# Interface mutations in a minibinder against a Phytophthora RNase H-like protein

The target is a reverse transcriptase RNase H-like domain-containing protein from Phytophthora.

Target sequence: MDASDLAICTFVAADKLVLRYFFTPEKRLLIHASKPDPSVGFDINYRELLSCAFAVHAWGRQWSSRRASTHGPPVHVRFKIDNKSAVAWQNKMASRNHRAQTLIRLLGHWELVFGLRFSAMHVAGADNRIADAGSRSSHGSTMHTIFNEMTRDWLQLPM

Starting binder sequence: QKPKLSEAEKYEKYKELARDYLRRSGYDVDDEIPKKFIQKFVSLALSASDDDAEDLEDIMNYGKR

Modelled complex:
Amino acid sequence: MDASDLAICTFVAADKLVLRYFFTPEKRLLIHASKPDPSVGFDINYRELLSCAFAVHAWGRQWSSRRASTHGPPVHVRFKIDNKSAVAWQNKMASRNHRAQTLIRLLGHWELVFGLRFSAMHVAGADNRIADAGSRSSHGSTMHTIFNEMTRDWLQLPM
Amino acid sequence: QKPKLSEAEKYEKYKELARDYLRRSGYDVDDEIPKKFIQKFVSLALSASDDDAEDLEDIMNYGKR
């Protein structure tokens, strides 16, 4: 999964699933404000965590349905994130960023209620090309063309 | 300064937000497991600042049409 100043993109290659979420003008202003002022809390680290929340929202039920029983082990979902700070936030389930704390608690509710267990690992940007193209795919761009070719025949959720 | 929603109005807003998400996901929202998620989500959203809750709303509304 990956995030840019324009959008979030996350995918499950094994199932040929992809989603994109484009930031509103108001959110783009918040992104720009966060660059000089860390207290705004809408930086790249937060937006990568937000990508995890969108993924669980979209696909969490189908992951949950893979559980053998309600008394069996939870289904393990590993997020591959191109940001080491976001990996640390997800794995520690802790952050001083108040926006991130809210998302971490939401992810915890999904874990407890739907029988999921989340973890994260770092992925280099070179190994994350679909999400990189998708988060940067503005209309008519080279990234838009690359994304469409890589996700040809994939199931894309409506934006 | 704009009037804010009352706590009761926020409660109903967040409750319906979570119920709508679970319906779209194929759950019966009156079943035990979906009801637990709704309760936890509403509690989280009410305890969050309005700015933090906005991102929760964006997530729950994703794909709605």

Every structure and outcome described here is computed, and none is measured.

## The central hydrophobic surface and its rim

The first mutant is F37->L + I59->V. In the starting design, the initial baseline, binder F37 on helix 2 rests against target L106, W110, V113 and F114, and binder I59 on helix 3 against target L50, A53, F54 and H57. Following these mutations, predicted binding is reduced. L37 reaches only target H109 and V113, and V59 loses target L50. The smaller side chains probably fill the surface less well, though their effects cannot be separated.

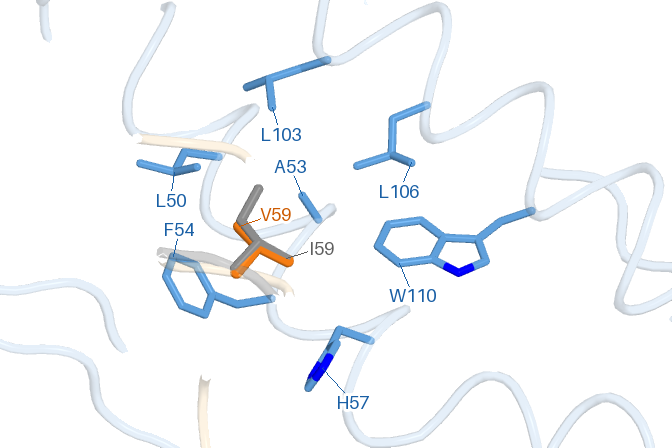
I59->V, with the old side chain in gray, the new one in orange and target residues, including L50, A53, F54 and H57, in blue. Dashes in these pictures mark polar contacts in a single prediction; the text counts only contacts that most of the models share.

In F41->A + D52->E, binder F41 originally grazes target L106 and H109, while D52 hydrogen-bonds to target H98 and lies against R99 and T102. If this pair is introduced, binding is expected to weaken. A41 only brushes target L106, and E52 keeps the hydrogen bond but leaves target T102. Removing the ring may also deprive neighboring binder side chains of support.

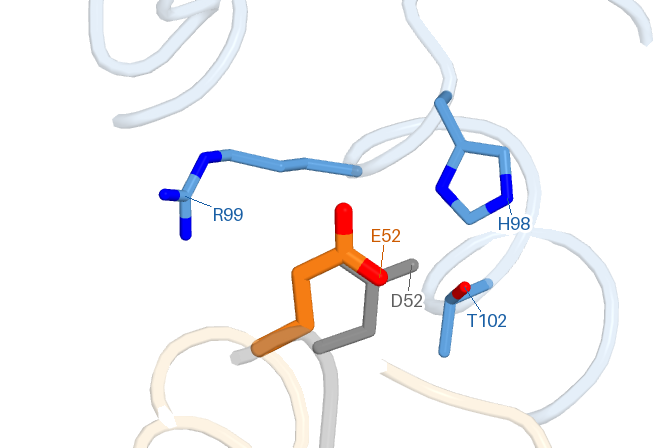
D52->E beside target H98, R99 and T102.

Y21->Q + M60->W changes two binder residues that hydrogen-bond to the backbone of target H57. Binder Y21 also bonds to target W110, and M60 contacts target L106 and W110. Introducing both gives a large decline in predicted binding. Q21 and W60 still touch target H57, but these hydrogen bonds disappear, and binder F37 loses target L106. The lost bonds, crowding by tryptophan, or both could be responsible.

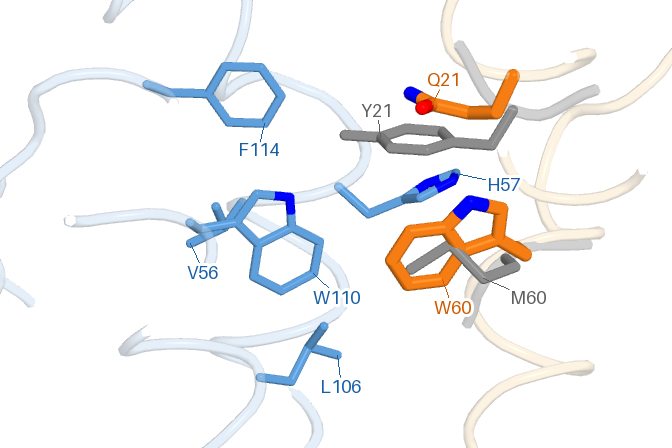
Y21->Q + M60->W around target H57, L106, W110 and F114.

F41->Y + I59->L alters the binder ring near target L106 and H109 and the isoleucine lying on target L50, A53, F54 and H57. For this mutant, predicted binding is lower. Y41 remains marginal, L59 trades target L50 for W110, and binder M60 loses its own contact with W110. Since leucine and isoleucine are equal in size, branching may matter here, although the new hydroxyl at 41 could also contribute.

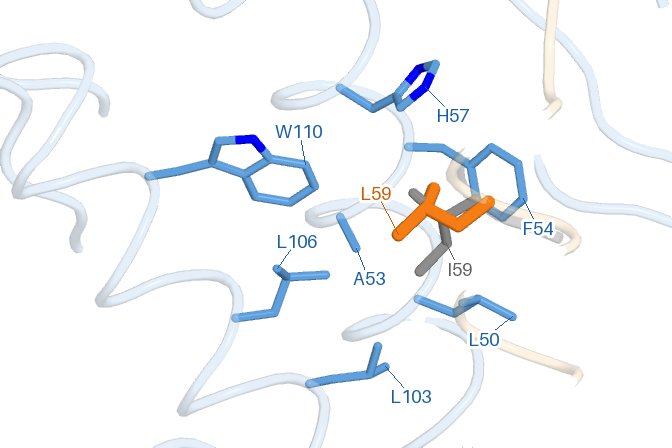
I59->L among target L50, A53, F54, H57 and W110.

L22->F + E54->A replaces a binder leucine that just reaches target F114 and a glutamate salt-bridged to target K27. Following these mutations, predicted binding is essentially unaltered, and neither is kept. F22 settles against target V113 and F114, but binder I33 and K36 lose contacts there, and A54 cannot form the bridge. Gains and losses may cancel, or these contacts may matter little.

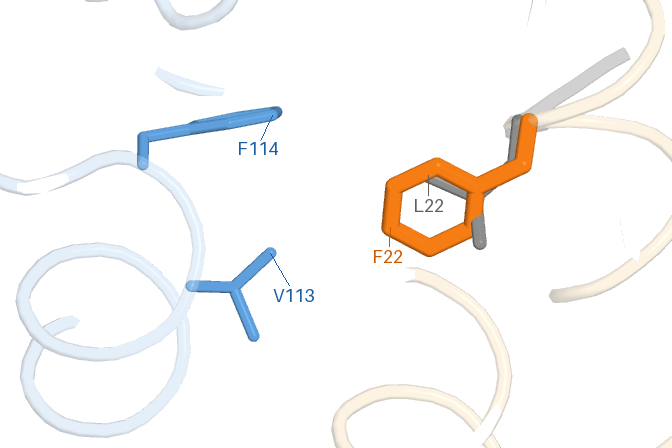
L22->F beside target V113 and F114.

## The strand-side patch and neighboring helices

In L44->Y + Y62->K, binder L44 starts against target T102, R105, L106 and H109. Binder Y62, in the C-terminal loop, covers target L19, R20, Y21, F54 and L157, a patch formed mostly by strands. If both mutations are made, binding is predicted to weaken sharply. The mutant cannot be placed reliably on the target, so its contacts are unknown. Lysine plausibly suits this largely nonpolar patch poorly, and tyrosine may be awkward at 44.

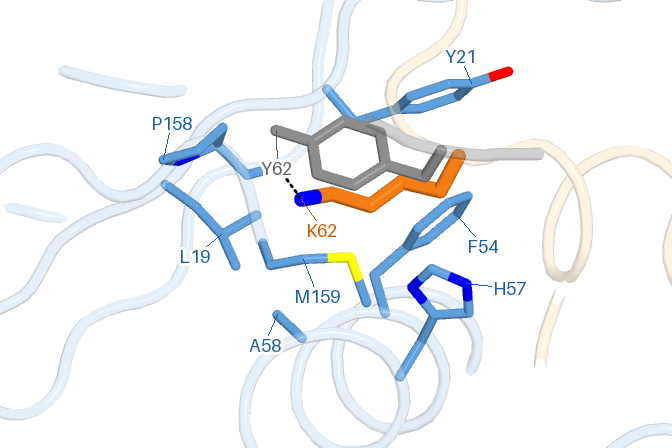
Y62->K with target L19, Y21, F54 and P158.

I33->V + Y62->W shortens a binder residue touching target V113 and F114 and enlarges the ring on the strand-side patch, where tyrosine hydrogen-bonds to the backbone of target R20. The result is a decline in modelled binding. V33 loses target F114, while W62 leaves target R20 and reaches H57 and M159. The larger ring may fit less well, or simply fail to offset the loss at 33.

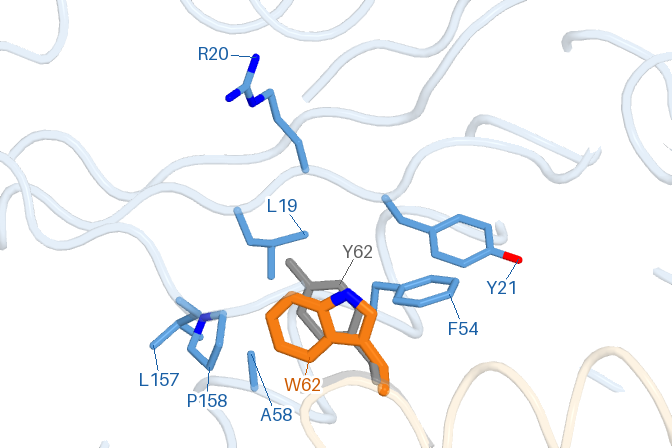
Y62->W with target L19, R20, Y21, F54 and L157.

Y21->V + I59->R replaces the binder tyrosine bonded to target H57 and W110 and the isoleucine seated on target L50, A53, F54 and H57. For this pair, predicted binding is far lower. No dependable bound arrangement emerges. A long, charged arginine in a hydrophobic site is a likely cause, but its effect is not isolated.

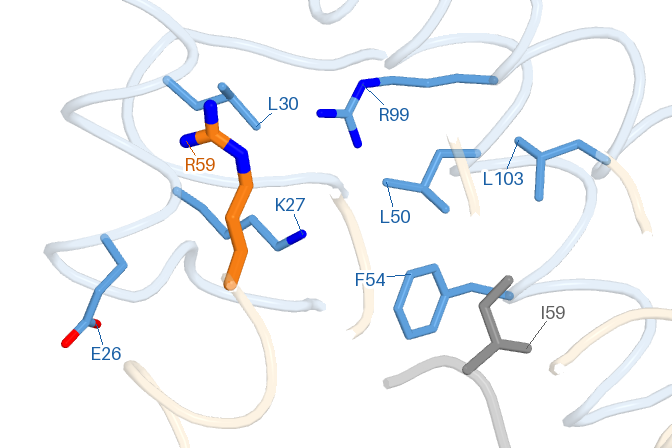
I59->R, overlaid on the baseline pose, near target K27, L50, F54 and L103.

In G26->Q + F37->L, the binder's loop glycine initially makes a backbone hydrogen bond to target R61, and F37 spans target L106, W110, V113 and F114. Following the mutations, computed binding is reduced. Q26 has no lasting contact, and L37 retains only target W110 and V113. This second decline with L37 suggests that the surface prefers a broad ring, though losing glycine's flexibility may add to the cost.

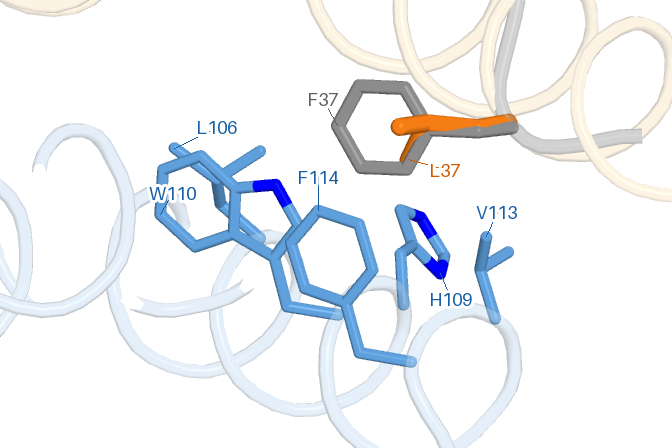
F37->L against target L106, H109, W110, V113 and F114.

D55->E + Y62->F is also made on the starting design. Binder D55 forms salt bridges with target K27 and R99 and a hydrogen bond with Y46, while binder Y62 occupies the strand-side patch. If these mutations are introduced, binding is predicted to improve, and the mutant becomes the baseline. E55 keeps the bonds to target K27 and Y46, gives up R99 and reaches L50. F62 loses the hydrogen bond to target R20 but retains the packing and adds P158. Both changes extend nonpolar contact, so either could explain the gain.

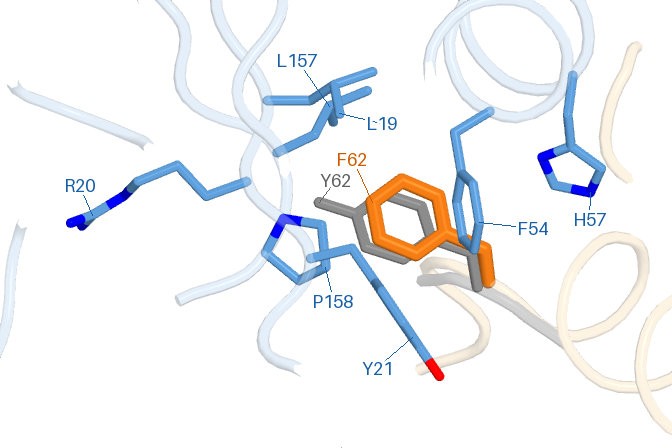
Y62->F with target L19, R20, Y21, F54, L157 and P158.

## The edge around target H57, R61 and V113

S25->A + E54->Q changes a binder serine whose backbone hydrogen-bonds to target R61 and a glutamate with no persistent contact in this baseline. Introducing them gives no appreciable shift in predicted binding, and the baseline stands. A25 only skims target R61, and Q54 stays unengaged. Neither the serine hydroxyl nor the charge at 54 appears important.

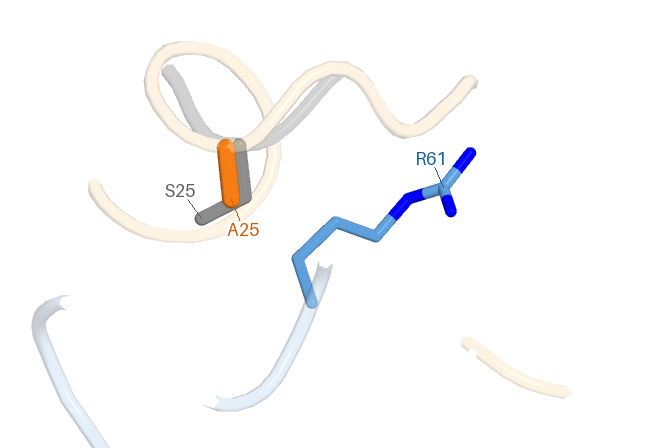
S25->A beside target R61.

S25->A + K40->H pairs the same mutation near target R61 with replacement of a binder lysine lying along target H109, L112 and V113. For this mutant, predicted binding is steady, and it is not carried forward. A25 now preserves the backbone bond, while H40 touches only target H109. The lysine's wider reach seems to contribute little.

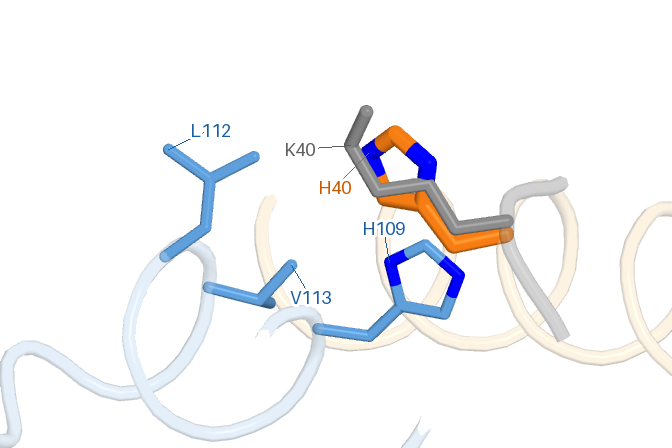
K40->H beside target H109, L112 and V113.

In Y27->M + S47->Q, the binder's loop tyrosine begins against target R61 and F114, and S47 scarcely reaches target R105. Following these mutations, predicted binding is about the same, so neither is retained. M27 keeps both partners and adds target V113, Q47 makes no stable contact, and packing shifts elsewhere. Methionine can apparently supply much of the ring's nonpolar surface.

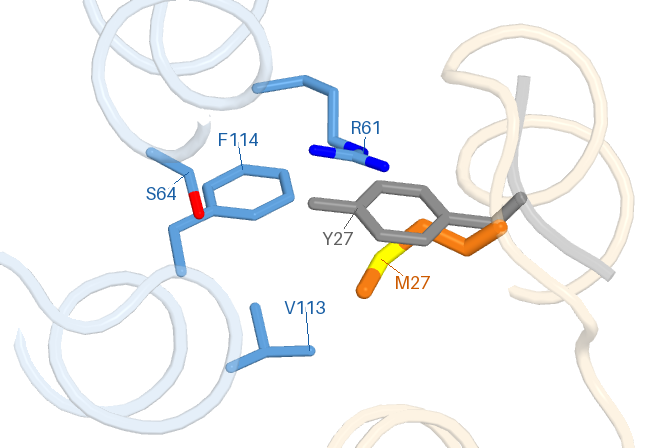
Y27->M among target R61, S64, V113 and F114.

Y21->G + S25->A trims binder helix 1, where Y21 contacts target H57 and hydrogen-bonds to W110, and binder S25 bonds to target R61. If both are introduced, binding is expected to improve, and this mutant becomes the baseline. G21 makes a backbone hydrogen bond to target H57, and A25 rests on that histidine. Binder Y27 gains a bond to the backbone of target R61 and binder P34 meets target F114, although binder M60 loses contacts. Removing bulk probably lets this region sit closer. S25->A brought no gain in its earlier pairings, which points to the glycine or to the combination.

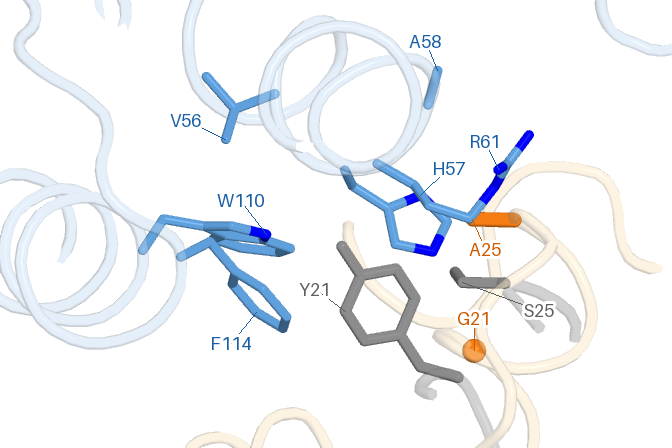
Y21->G + S25->A near target H57, R61, W110 and F114.

## The target helix from H98 to F114

D52->E + M60->L changes a binder aspartate now hydrogen-bonded to target T102 and a methionine now resting only on target H57. Introducing the pair yields no real shift in computed binding, and the baseline holds. E52 keeps the bond and adds contact with target H98, while L60 lightly touches target H57 and W110. Both conservative changes seem tolerated, hinting that F41->A drove the earlier decline with E52, albeit on a different baseline.

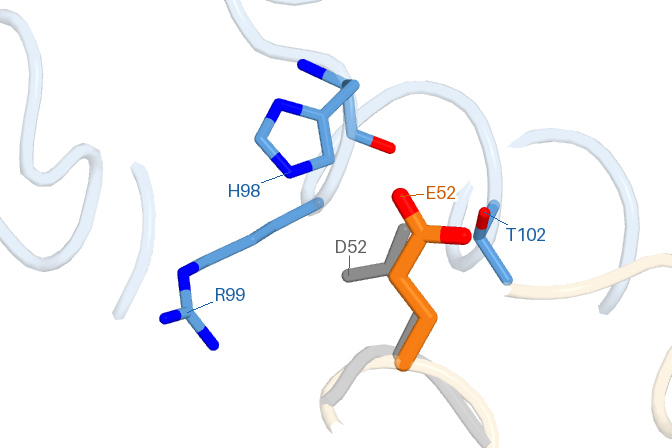
D52->E with target H98, R99 and T102.

In K40->R + L44->F, binder K40 starts along target H109, L112 and V113, and binder L44 against target T102, R105, L106 and H109. For these mutations, predicted binding is steady, and neither is adopted. R40 retains only target L112, whereas F44 keeps all of leucine's partners. The site at 44 apparently accepts a larger hydrophobic group without clear benefit.

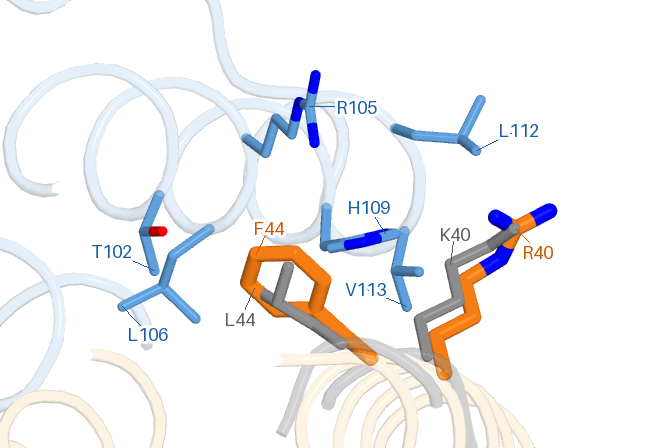
K40->R + L44->F along target T102, R105, L106, H109, L112 and V113.

F37->V + M60->K replaces the binder ring covering target L106, H109, W110, V113 and F114 and the methionine on target H57. Following this change, predicted binding is greatly reduced. The complex is too uncertain for contacts to be assigned. Valine is probably too short to span the surface, and lysine may bring an unpaired charge close to it.

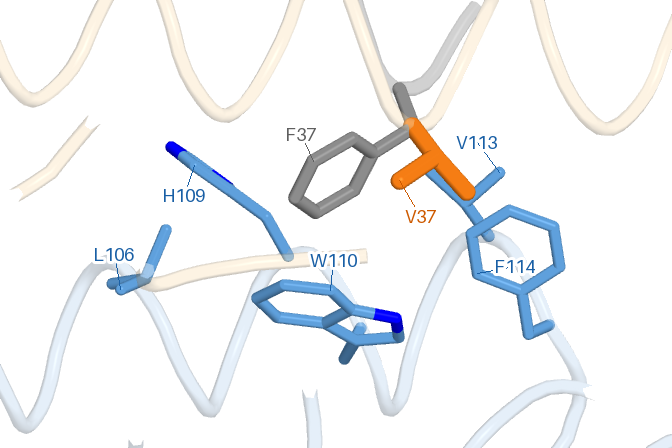
F37->V, overlaid on the baseline pose, with target L106, H109, W110, V113 and F114.

F37->M + L44->E changes that same ring and the binder leucine on target T102, R105, L106 and H109. If both are introduced, binding is predicted to weaken markedly. M37 holds only target W110 and F114. E44 forms a salt bridge with target R105 but loses leucine's other partners. The new charge pair seemingly cannot repay the hydrophobic contact lost at the two positions.

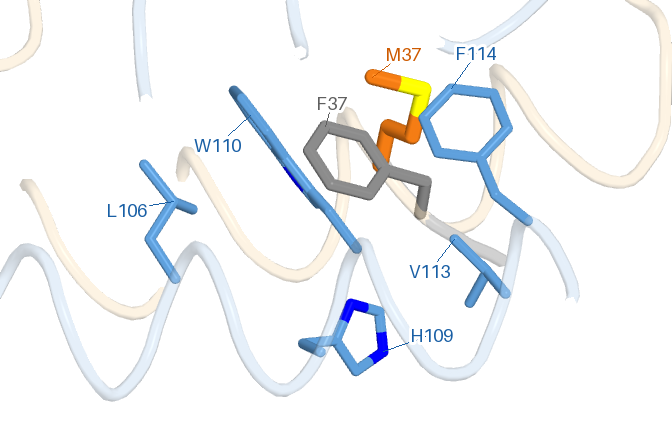
F37->M with target L106, H109, W110, V113 and F114.

## The whole interface

The best design carries Y21->G + S25->A + D55->E + Y62->F. It is predicted to bind far better than the starting design, and its interface is modelled with confidence.

Final binder sequence: QKPKLSEAEKYEKYKELARDGLRRAGYDVDDEIPKKFIQKFVSLALSASDDDAEELEDIMNFGKR

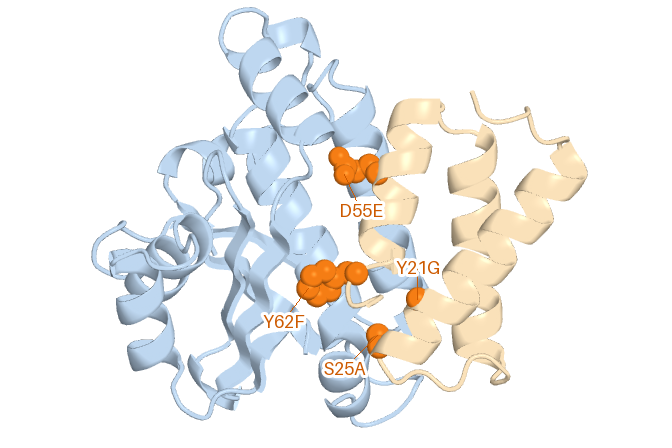
The final complex, with the target in pale blue, the binder in pale orange and side chains that differ from the start as orange spheres.

Because the mutations come in pairs, preferences at single positions are inferences. The predictions favor a binder anchored by well-fitted hydrophobic side chains: phenylalanine at 37 over target L106, W110 and F114, isoleucine at 59 against target L50 and F54, and phenylalanine at 62 on the strand-side patch. Leucine or phenylalanine serves at 44, with binder I33, F41 and L56 retained around these anchors. Facing target H57, they favor small residues, glycine at 21 with alanine at 25, followed by the loop glycine at 26. Acidic binder residues D51, E55 and D58 complement target R99 and K27, while binder positions 27, 40, 47 and 54 tolerate the substitutions tried.

The predictions disfavor smaller side chains at 33, 37 and 41, replacement of isoleucine at 59, and tryptophan at 60 or 62. Above all, they favor keeping charge away from binder positions 44, 59, 60 and 62, since every mutant that places it there shows a large predicted loss.